The target is an anti-sigma factor antagonist from Geodermatophilaceae. Its binding site was a mostly helical surface mixing hydrophobic, polar and charged side chains.

Target sequence: MTVGEPDTAGDLRVAVSGVLDNYSNPRLPRQLLTALGDAPARLTVDLDDVDFFGSAGITALVEVSKAADAAGKQLRIVATHRVVTGPLEVTGLLDRLRVNEG

Starting binder, a 66-residue minibinder: NENIFKKFIDILFDDDPDAKDLKELYDEVKEELKEAEDSDDDDEEKARLKFMIEVLEDRIKRIENA

Modelled complex:
């Protein structure tokens, strides 16, 4: 996970890469929550370098979304590859998490 | 027939889910998958149910190990 610097609008961008499962990236939920805490107004999560997106990825996005709502911060999720959009579409989360909006 | 998909989305975003409710939904989804397999239903529906099972198992584990 690569963390950028907040821009002038208060958007902090993080890029996630590799295999998102409980064995390869068990710390992802905590890492995203930490990044959300550092984001002044919005956290942008870029998933375009992700190679596998399973149930652990679902859990991480749901947890960070709930935390963003609680903190009054916006969450933006960027995903253009089917390896990520497929699982999100199947579970109905593309619309629920407003993926690629904003 | 209940809308298990709606229940799944609702419980994922619940702030304090009851382990009993998670296990109950897990059992419902497993039964639905068994019926879909027995009926030779749509491969997409079976894949969706299997993925829902994986997510629910992960959530139950986290609560039981907390």
């Amino acid at each position: 996970m690569t963390v950028g610097e907040p821009d002038t609008a208060g958007d902090l961008r993080v890029a996630v890469s590799g295999v998102l499962d409980n064995y390869s990236n068990p710390r992802l939920p905590r890492q995203l929550l930490t990044a959300l805490g550092d984001a002044p107004a919005r956290l942008t999560v870029d998933l375009d370098d992700v190679d596998f997106f399973g149930s652990a990825g679902i859990t991480a996005l749901v947890e960070v979304s709930k935390a963003a709502d609680a903190a009054g911060k916006q969450l933006r999720i960027v995903a253009t590859h089917r390896v990520v959009t497929g699982p999100l579409e199947v579970t109905g989360l593309l619309d629920r998490l407003r993926v690629n909006e904003g | 027939n209940e809308n298990i998909f709606k229940k799944f989305i609702d419980i994922l975003f619940d702030d304090d889910p009851d382990a009993k409710d998670l296990k109950e939904l897990y059992d419902e989804v497993k039964e639905e998958l068994k019926e879909a397999e027995d009926s030779d239903d749509d491969d997409e529906e079976k894949a969706r149910l299997k993925f829902m099972i994986e997510v629910l198992e992960d959530r139950i584990k986290r609560i039981e190990n907390a």

All structures and binding effects here were predicted by models and should not be taken as experimental findings. Each variant was compared with the parent sequence, the best design up to that point. Substitutions always refer to the binder.

## Variant 1

p.Ile9Val shortened a helix 1 residue touching target Leu93, and p.Phe51Leu replaced a helix 3 ring lying against target Gly54, Ser55, Ile58, Pro87 and Thr91. Placed in the starting design, the pair favorably shifted predicted binding and was carried forward. Leu51 kept the ring's partners, while Val9 added target Gly92 and Arg96. Smaller hydrophobic residues may have seated the helices better, although binder Asp58 and Arg62 lost hydrogen bonds.

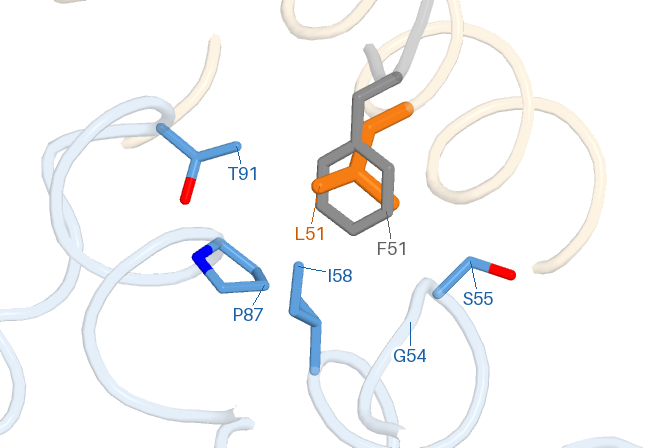
p.Phe51Leu beside target Ile58, Pro87 and Thr91, with the old side chain gray, the new one orange and target residues blue. Throughout, dashed lines are the polar contacts of just the one model drawn; a bond that most other predictions lack is treated as absent in the text.

## Variant 2

p.Phe13Tyr added a hydroxyl to the helix 1 ring contacting target Val62, Lys66, Leu93, Arg96 and Leu97, while p.Leu51Asn altered the leucine by target Ile58. Owing to these substitutions, the modelled complex weakened greatly. Tyr13 hydrogen-bonded to target Ser65 but left both leucines, Asn51 retained only target Gly54 and Ser55, and the binder shifted. Polar groups probably suited these hydrophobic patches poorly.

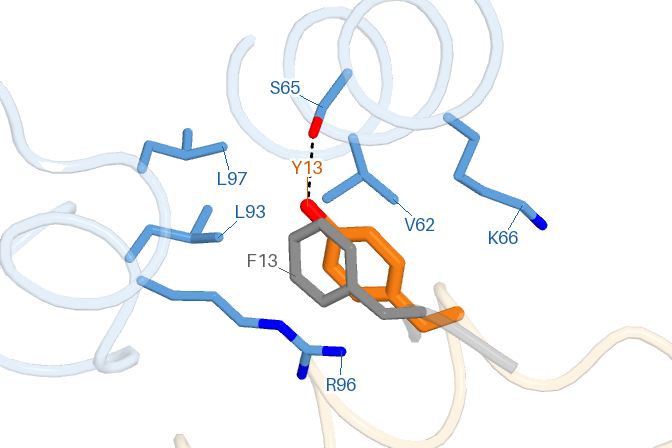
p.Phe13Tyr among target Val62, Ser65, Leu93 and Leu97.

## Variant 3

On helix 3, p.Asp58Asn neutralized a residue grazing target Asn22, Ser55, Ala56 and Thr59, and p.Arg59Phe replaced a positive charge near target Lys66. Modeling suggested that the binder gained affinity, and both substitutions were kept. Asn58 hydrogen-bonded to target Thr59, and Phe59 covered target Thr59, Val62 and Glu63. Trading charge repulsion for surface contact plausibly helped, as may the hydrogen bond.

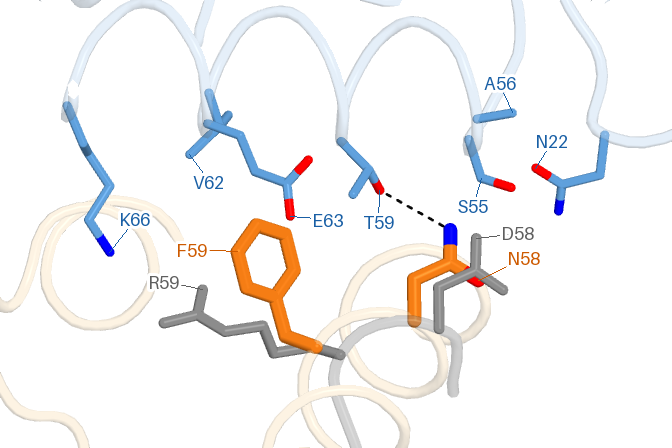
p.Asp58Asn and p.Arg59Phe near target Thr59, Val62, Glu63 and Lys66.

## Variant 4

p.Leu12Asp changed a helix 1 residue touching target Val62 and Leu93, with a backbone hydrogen bond to Lys66; p.Phe59Arg reverted the ring over target Thr59. In the parent sequence, they shifted predicted binding very unfavorably. The binder could no longer be placed reliably. Earlier designs had accommodated Arg59, so a charge against the target's hydrophobic surface at position 12 probably contributed.

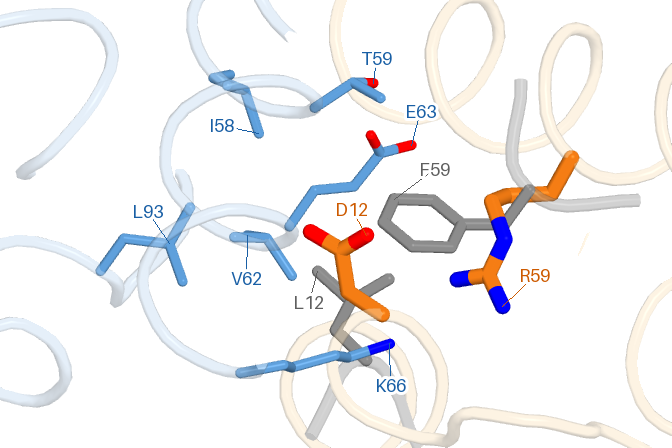
p.Leu12Asp and p.Phe59Arg with target Val62, Lys66 and Leu93.

## Variant 5

p.Phe13Gln removed the ring beside target Leu93 and Leu97, and p.Arg62Gln replaced helix 3's salt-bridge partner for target Glu63. With these substitutions, the predicted complex weakened. Gln62 still hydrogen-bonded to Glu63, but Gln13 reached only target Arg96, suggesting that lost hydrophobic contact was costly.

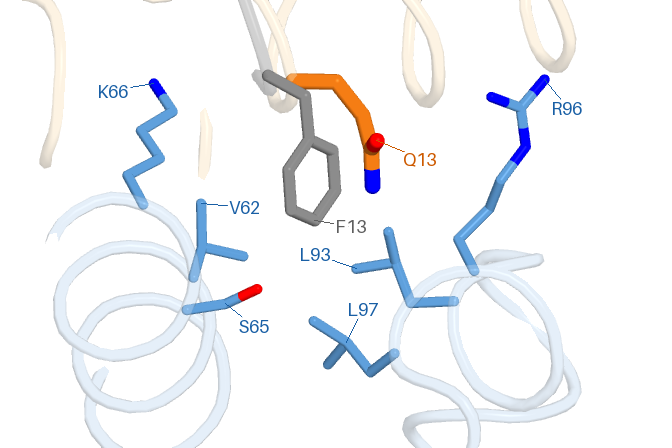
p.Phe13Gln with target Val62, Leu93, Arg96 and Leu97.

## Variant 6

p.Glu44Arg reversed a helix 3 charge lacking stable target contact, and p.Arg62Ile replaced the arginine paired with target Glu63. Modeling indicated a gain in affinity, and this became the parent sequence. Ile62 rested against Glu63, while Arg44 found no lasting partner. The salt bridge appeared dispensable, but the contacts did not explain the gain.

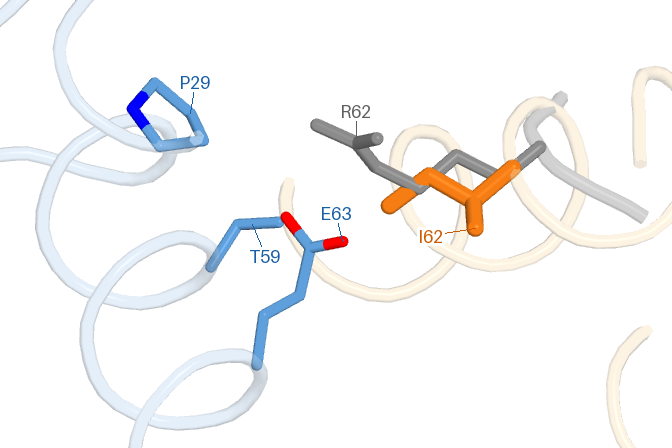
p.Arg62Ile near target Pro29, Thr59 and Glu63.

## Variant 7

p.Leu12Ile and p.Phe13Leu changed neighbors that both touched target Val62 and Leu93. Placed in the parent sequence, they left predicted binding about where it was and were not adopted. Ile12 lost Val62, Leu13 held target Val62, Leu93 and Arg96, and binder Asp10 formed a salt bridge with Arg96. The remaining hydrophobic contact and new ion pair may have offset the missing ring.

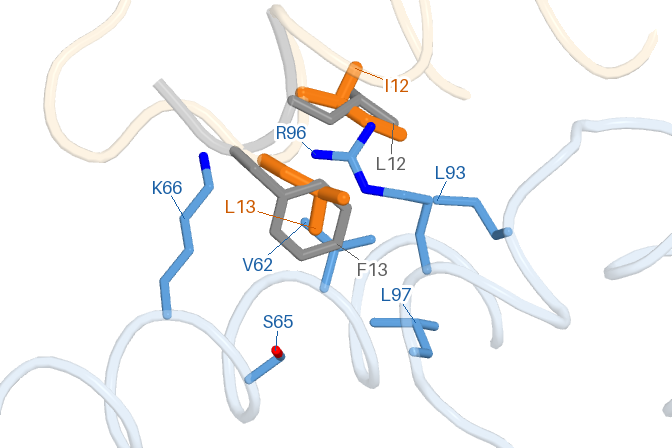
p.Leu12Ile and p.Phe13Leu beside target Val62, Leu93 and Arg96.

## Variant 8

p.Phe13Leu again replaced the ring spanning target Val62 to Leu97, now with p.Asp15Pro at a loop position without a steady partner. The modelled complex stayed about as strong, and the parent was retained. Leu13 touched only target Arg96, and Pro15 brushed target Lys66. The salt bridge from binder Asp10 to Arg96 reappeared, perhaps compensating.

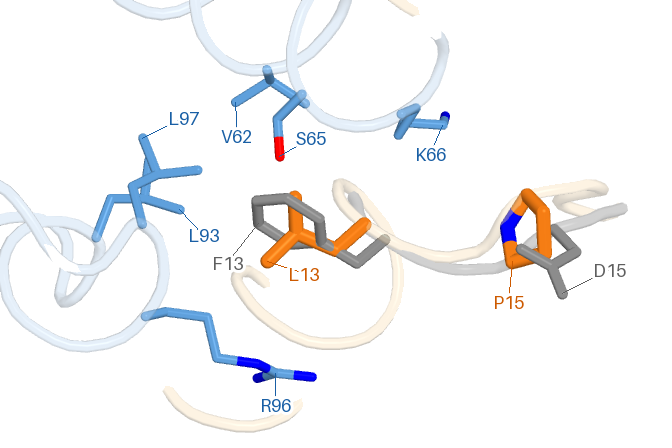
p.Phe13Leu and p.Asp15Pro with target Lys66, Leu93 and Arg96.

## Variant 9

p.Val55Gln changed a helix 3 residue against target Ser55 and Ile58, and p.Phe59His changed the ring over target Thr59, Val62 and Glu63. Modeling suggested a large loss of affinity. Gln55 kept Ile58 and hydrogen-bonded to Thr59, but His59 disengaged and neighboring binder residues lost contacts. This helix face probably needed its nonpolar character.

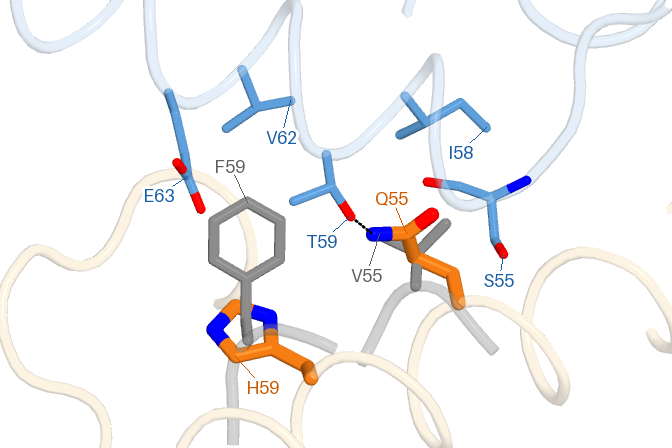
p.Val55Gln and p.Phe59His near target Ile58, Thr59 and Val62.

## Variant 10

p.Phe13Leu and p.Phe59Leu removed the two rings that shared target Val62. Together they shifted predicted binding unfavorably. Leu13 kept most of its predecessor's partners, whereas Leu59 touched only target Thr59. Since Leu13 had been tolerated before, reduced coverage at position 59 was the likelier cause, which new salt bridges to target Arg96 did not offset.

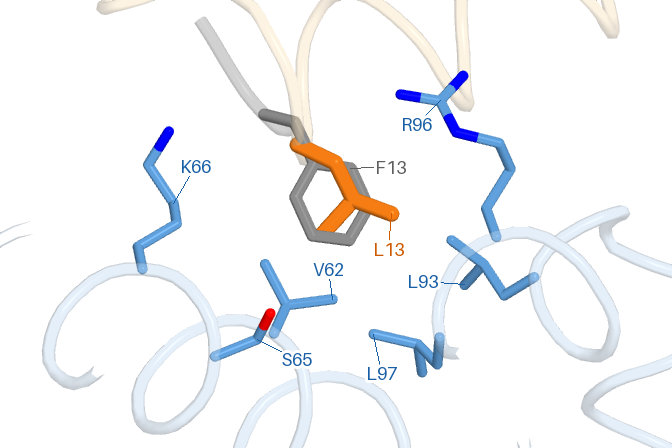
p.Phe13Leu among target Val62, Leu93, Arg96 and Leu97.

## Variant 11

p.Val9Gln altered the contact with target Gly92, Leu93 and Arg96, and p.Leu51Gln the leucine between target Gly54 and Pro87. Owing to the pair, the computed complex weakened. Gln9 kept only Gly92, and Gln51 only target Ile58 and Thr91. Flexible amides likely fitted these surfaces less snugly than hydrocarbon side chains.

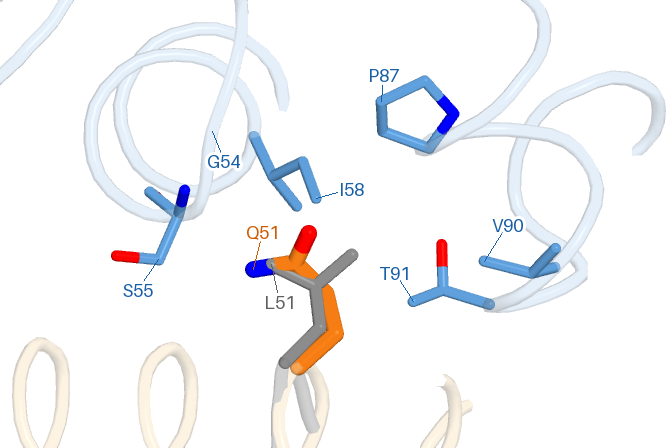
p.Leu51Gln beside target Ile58, Pro87 and Thr91.

## Variant 12

p.Val9Thr and p.Leu12Met changed two residues resting on target Leu93. Modeling suggested that the binder lost affinity. Both let go of Leu93, and Met12 also left target Val62, keeping only its backbone bond to Lys66. Binder Phe8 picked up Leu93, apparently not enough to replace the branched hydrophobic pair.

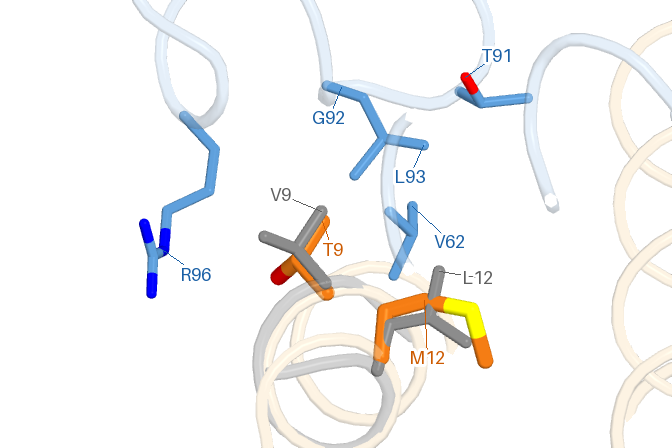
p.Val9Thr and p.Leu12Met near target Val62, Gly92 and Leu93.

## Variant 13

p.Leu12Ile reshaped the residue on target Val62 and Leu93, and p.Val55Ile enlarged the one on target Ser55 and Ile58. They left predicted binding essentially unchanged, and the parent stood. Both isoleucines preserved those contacts, suggesting room for similar branched hydrophobic residues.

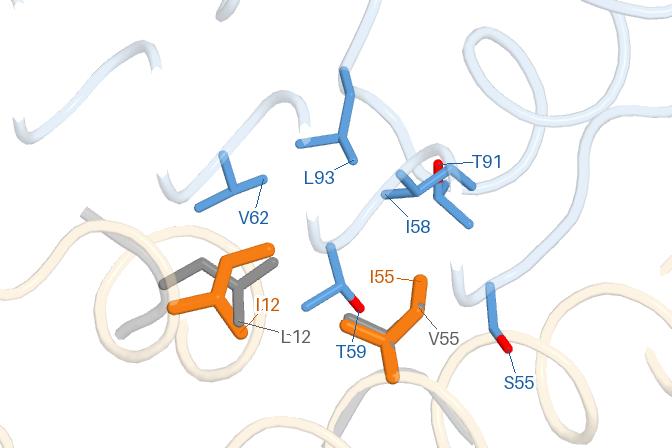
p.Leu12Ile and p.Val55Ile against target Ser55, Ile58, Val62 and Leu93.

## Variant 14

p.Phe13Asp put an acid in place of the ring by target Leu93 and Leu97, and p.Leu51Ile moved the branch point of the residue by target Ile58 and Pro87. With both, the modelled complex weakened sharply. Asp13 made only a salt bridge to target Arg96, and Ile51 touched only target Thr91. An ion pair seemingly could not repay the packing lost at both sites.

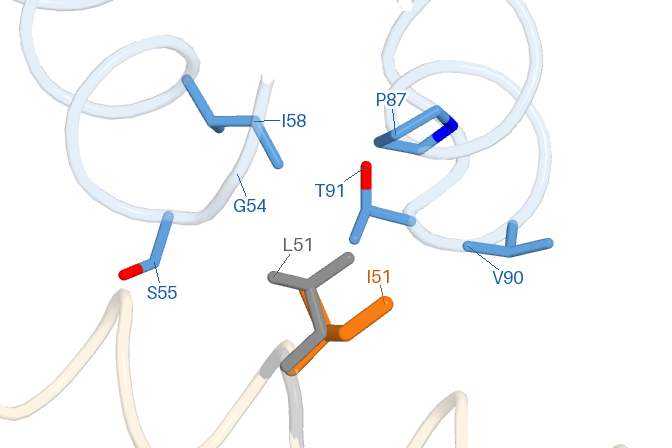
p.Leu51Ile with target Ile58, Pro87 and Thr91.

## Variant 15

p.Arg48Leu replaced a helix 3 residue that touched target Val90 and hydrogen-bonded to its backbone; p.Phe59Ile replaced the ring over target Thr59, Val62 and Glu63. Modeling suggested roughly unchanged affinity, so neither was kept. Leu48 lay against target Val90 and Thr91, and binder Asn58 hydrogen-bonded to target Asn22. These gains may have balanced Ile59's merely glancing contact.

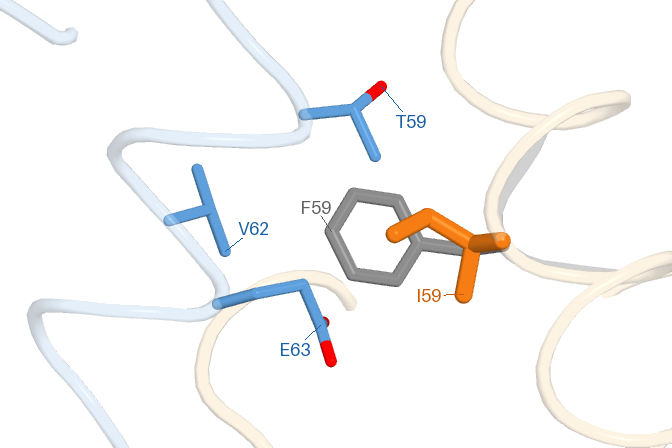
p.Phe59Ile near target Thr59, Val62 and Glu63.

## Variant 16

On helix 3, p.Met52Thr changed a residue skimming target Thr91, and p.Glu54Gln one hydrogen-bonded to target Ser55. Predicted binding remained about where it was, and the parent was retained. Thr52 and Gln54 met those partners only lightly, implying that both positions were peripheral.

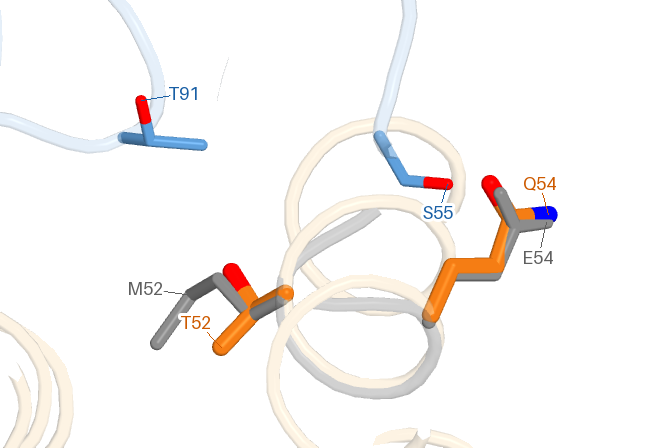
p.Met52Thr and p.Glu54Gln near target Ser55 and Thr91.

## Variant 17

p.Phe13Tyr revisited the ring beside target Leu93 and Leu97, while p.Val55Ala trimmed the residue on target Ser55 and Ile58. Owing to these substitutions, the predicted complex weakened. Tyr13 again exchanged the leucines for a hydrogen bond to target Ser65, and Ala55 scarcely reached the target. Both probably sacrificed useful hydrophobic contact.

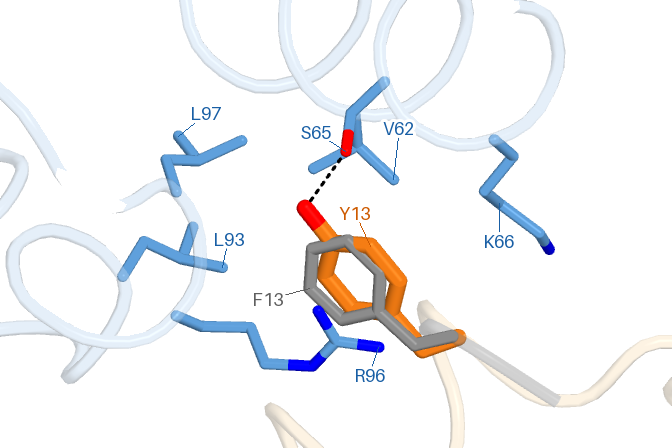
p.Phe13Tyr among target Ser65, Lys66, Leu93 and Leu97.

## Variant 18

p.Phe13Gln replaced the ring spanning target Val62 to Leu97, and p.Asn58Tyr enlarged the hydrogen-bond partner of target Thr59. Modeling suggested that the binder lost much affinity. Gln13 bonded only to target Arg96, while Tyr58 lay against Thr59 and bonded to target Glu63. Binder Val9, Arg48 and Ile62 lost contacts, so the new hydrogen bonds likely came at the expense of overall fit.

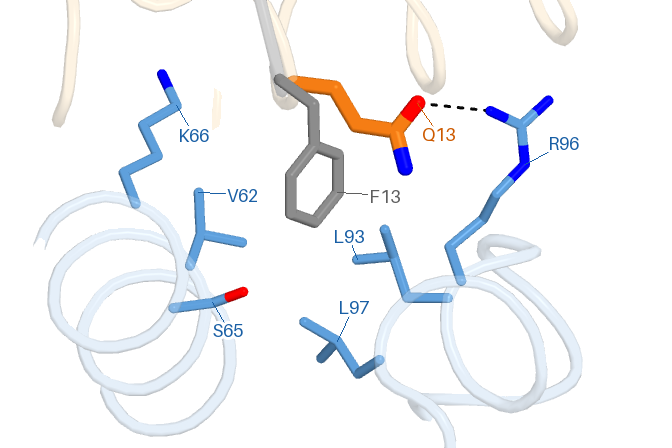
p.Phe13Gln with target Val62, Leu93, Arg96 and Leu97.

## The resulting design and the target's preferences

The best design was variant 6, which had a confidently modelled interface and far better predicted binding than the start. It carried p.Ile9Val, p.Glu44Arg, p.Phe51Leu, p.Asp58Asn, p.Arg59Phe and p.Arg62Ile.

Final sequence: NENIFKKFVDILFDDDPDAKDLKELYDEVKEELKEAEDSDDDDREKARLKLMIEVLENFIKIIENA

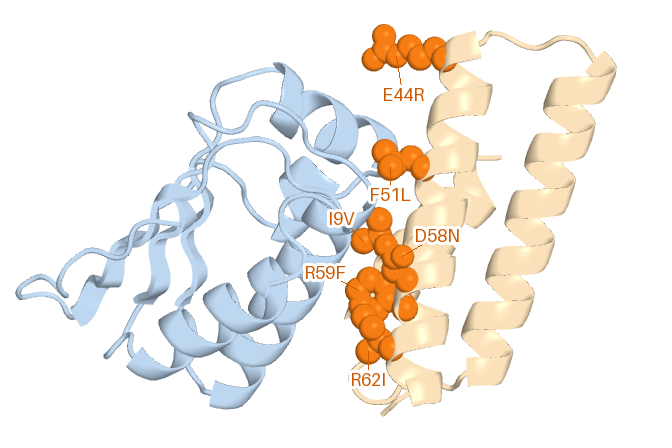
The final complex, with the target pale blue, the binder pale orange and side chains differing from the start as orange spheres.

Substitutions were tested in pairs, so preferences at single positions remain inferences. On helix 1, the predictions favored hydrophobic cover for target Val62, Leu93 and Leu97: valine at binder position 9, leucine or isoleucine at 12, and phenylalanine at 13, where leucine was sometimes tolerated. On helix 3, they favored leucine at 51 and valine or isoleucine at 55 against target Ile58, and phenylalanine at 59 over target Thr59, Val62 and Glu63. Around this core, they favored asparagine at 58 and isoleucine at 62, while 15, 48, 52 and 54 appeared permissive.

The predictions disfavored polar or charged replacements at binder positions 9, 12, 13, 51, 55 and 59, even when these formed new hydrogen bonds or salt bridges. Methionine at 12, isoleucine at 51, alanine at 55, tyrosine at 58 and leucine at 59 also appeared only in variants predicted to bind less well, suggesting that shape mattered alongside hydrophobicity.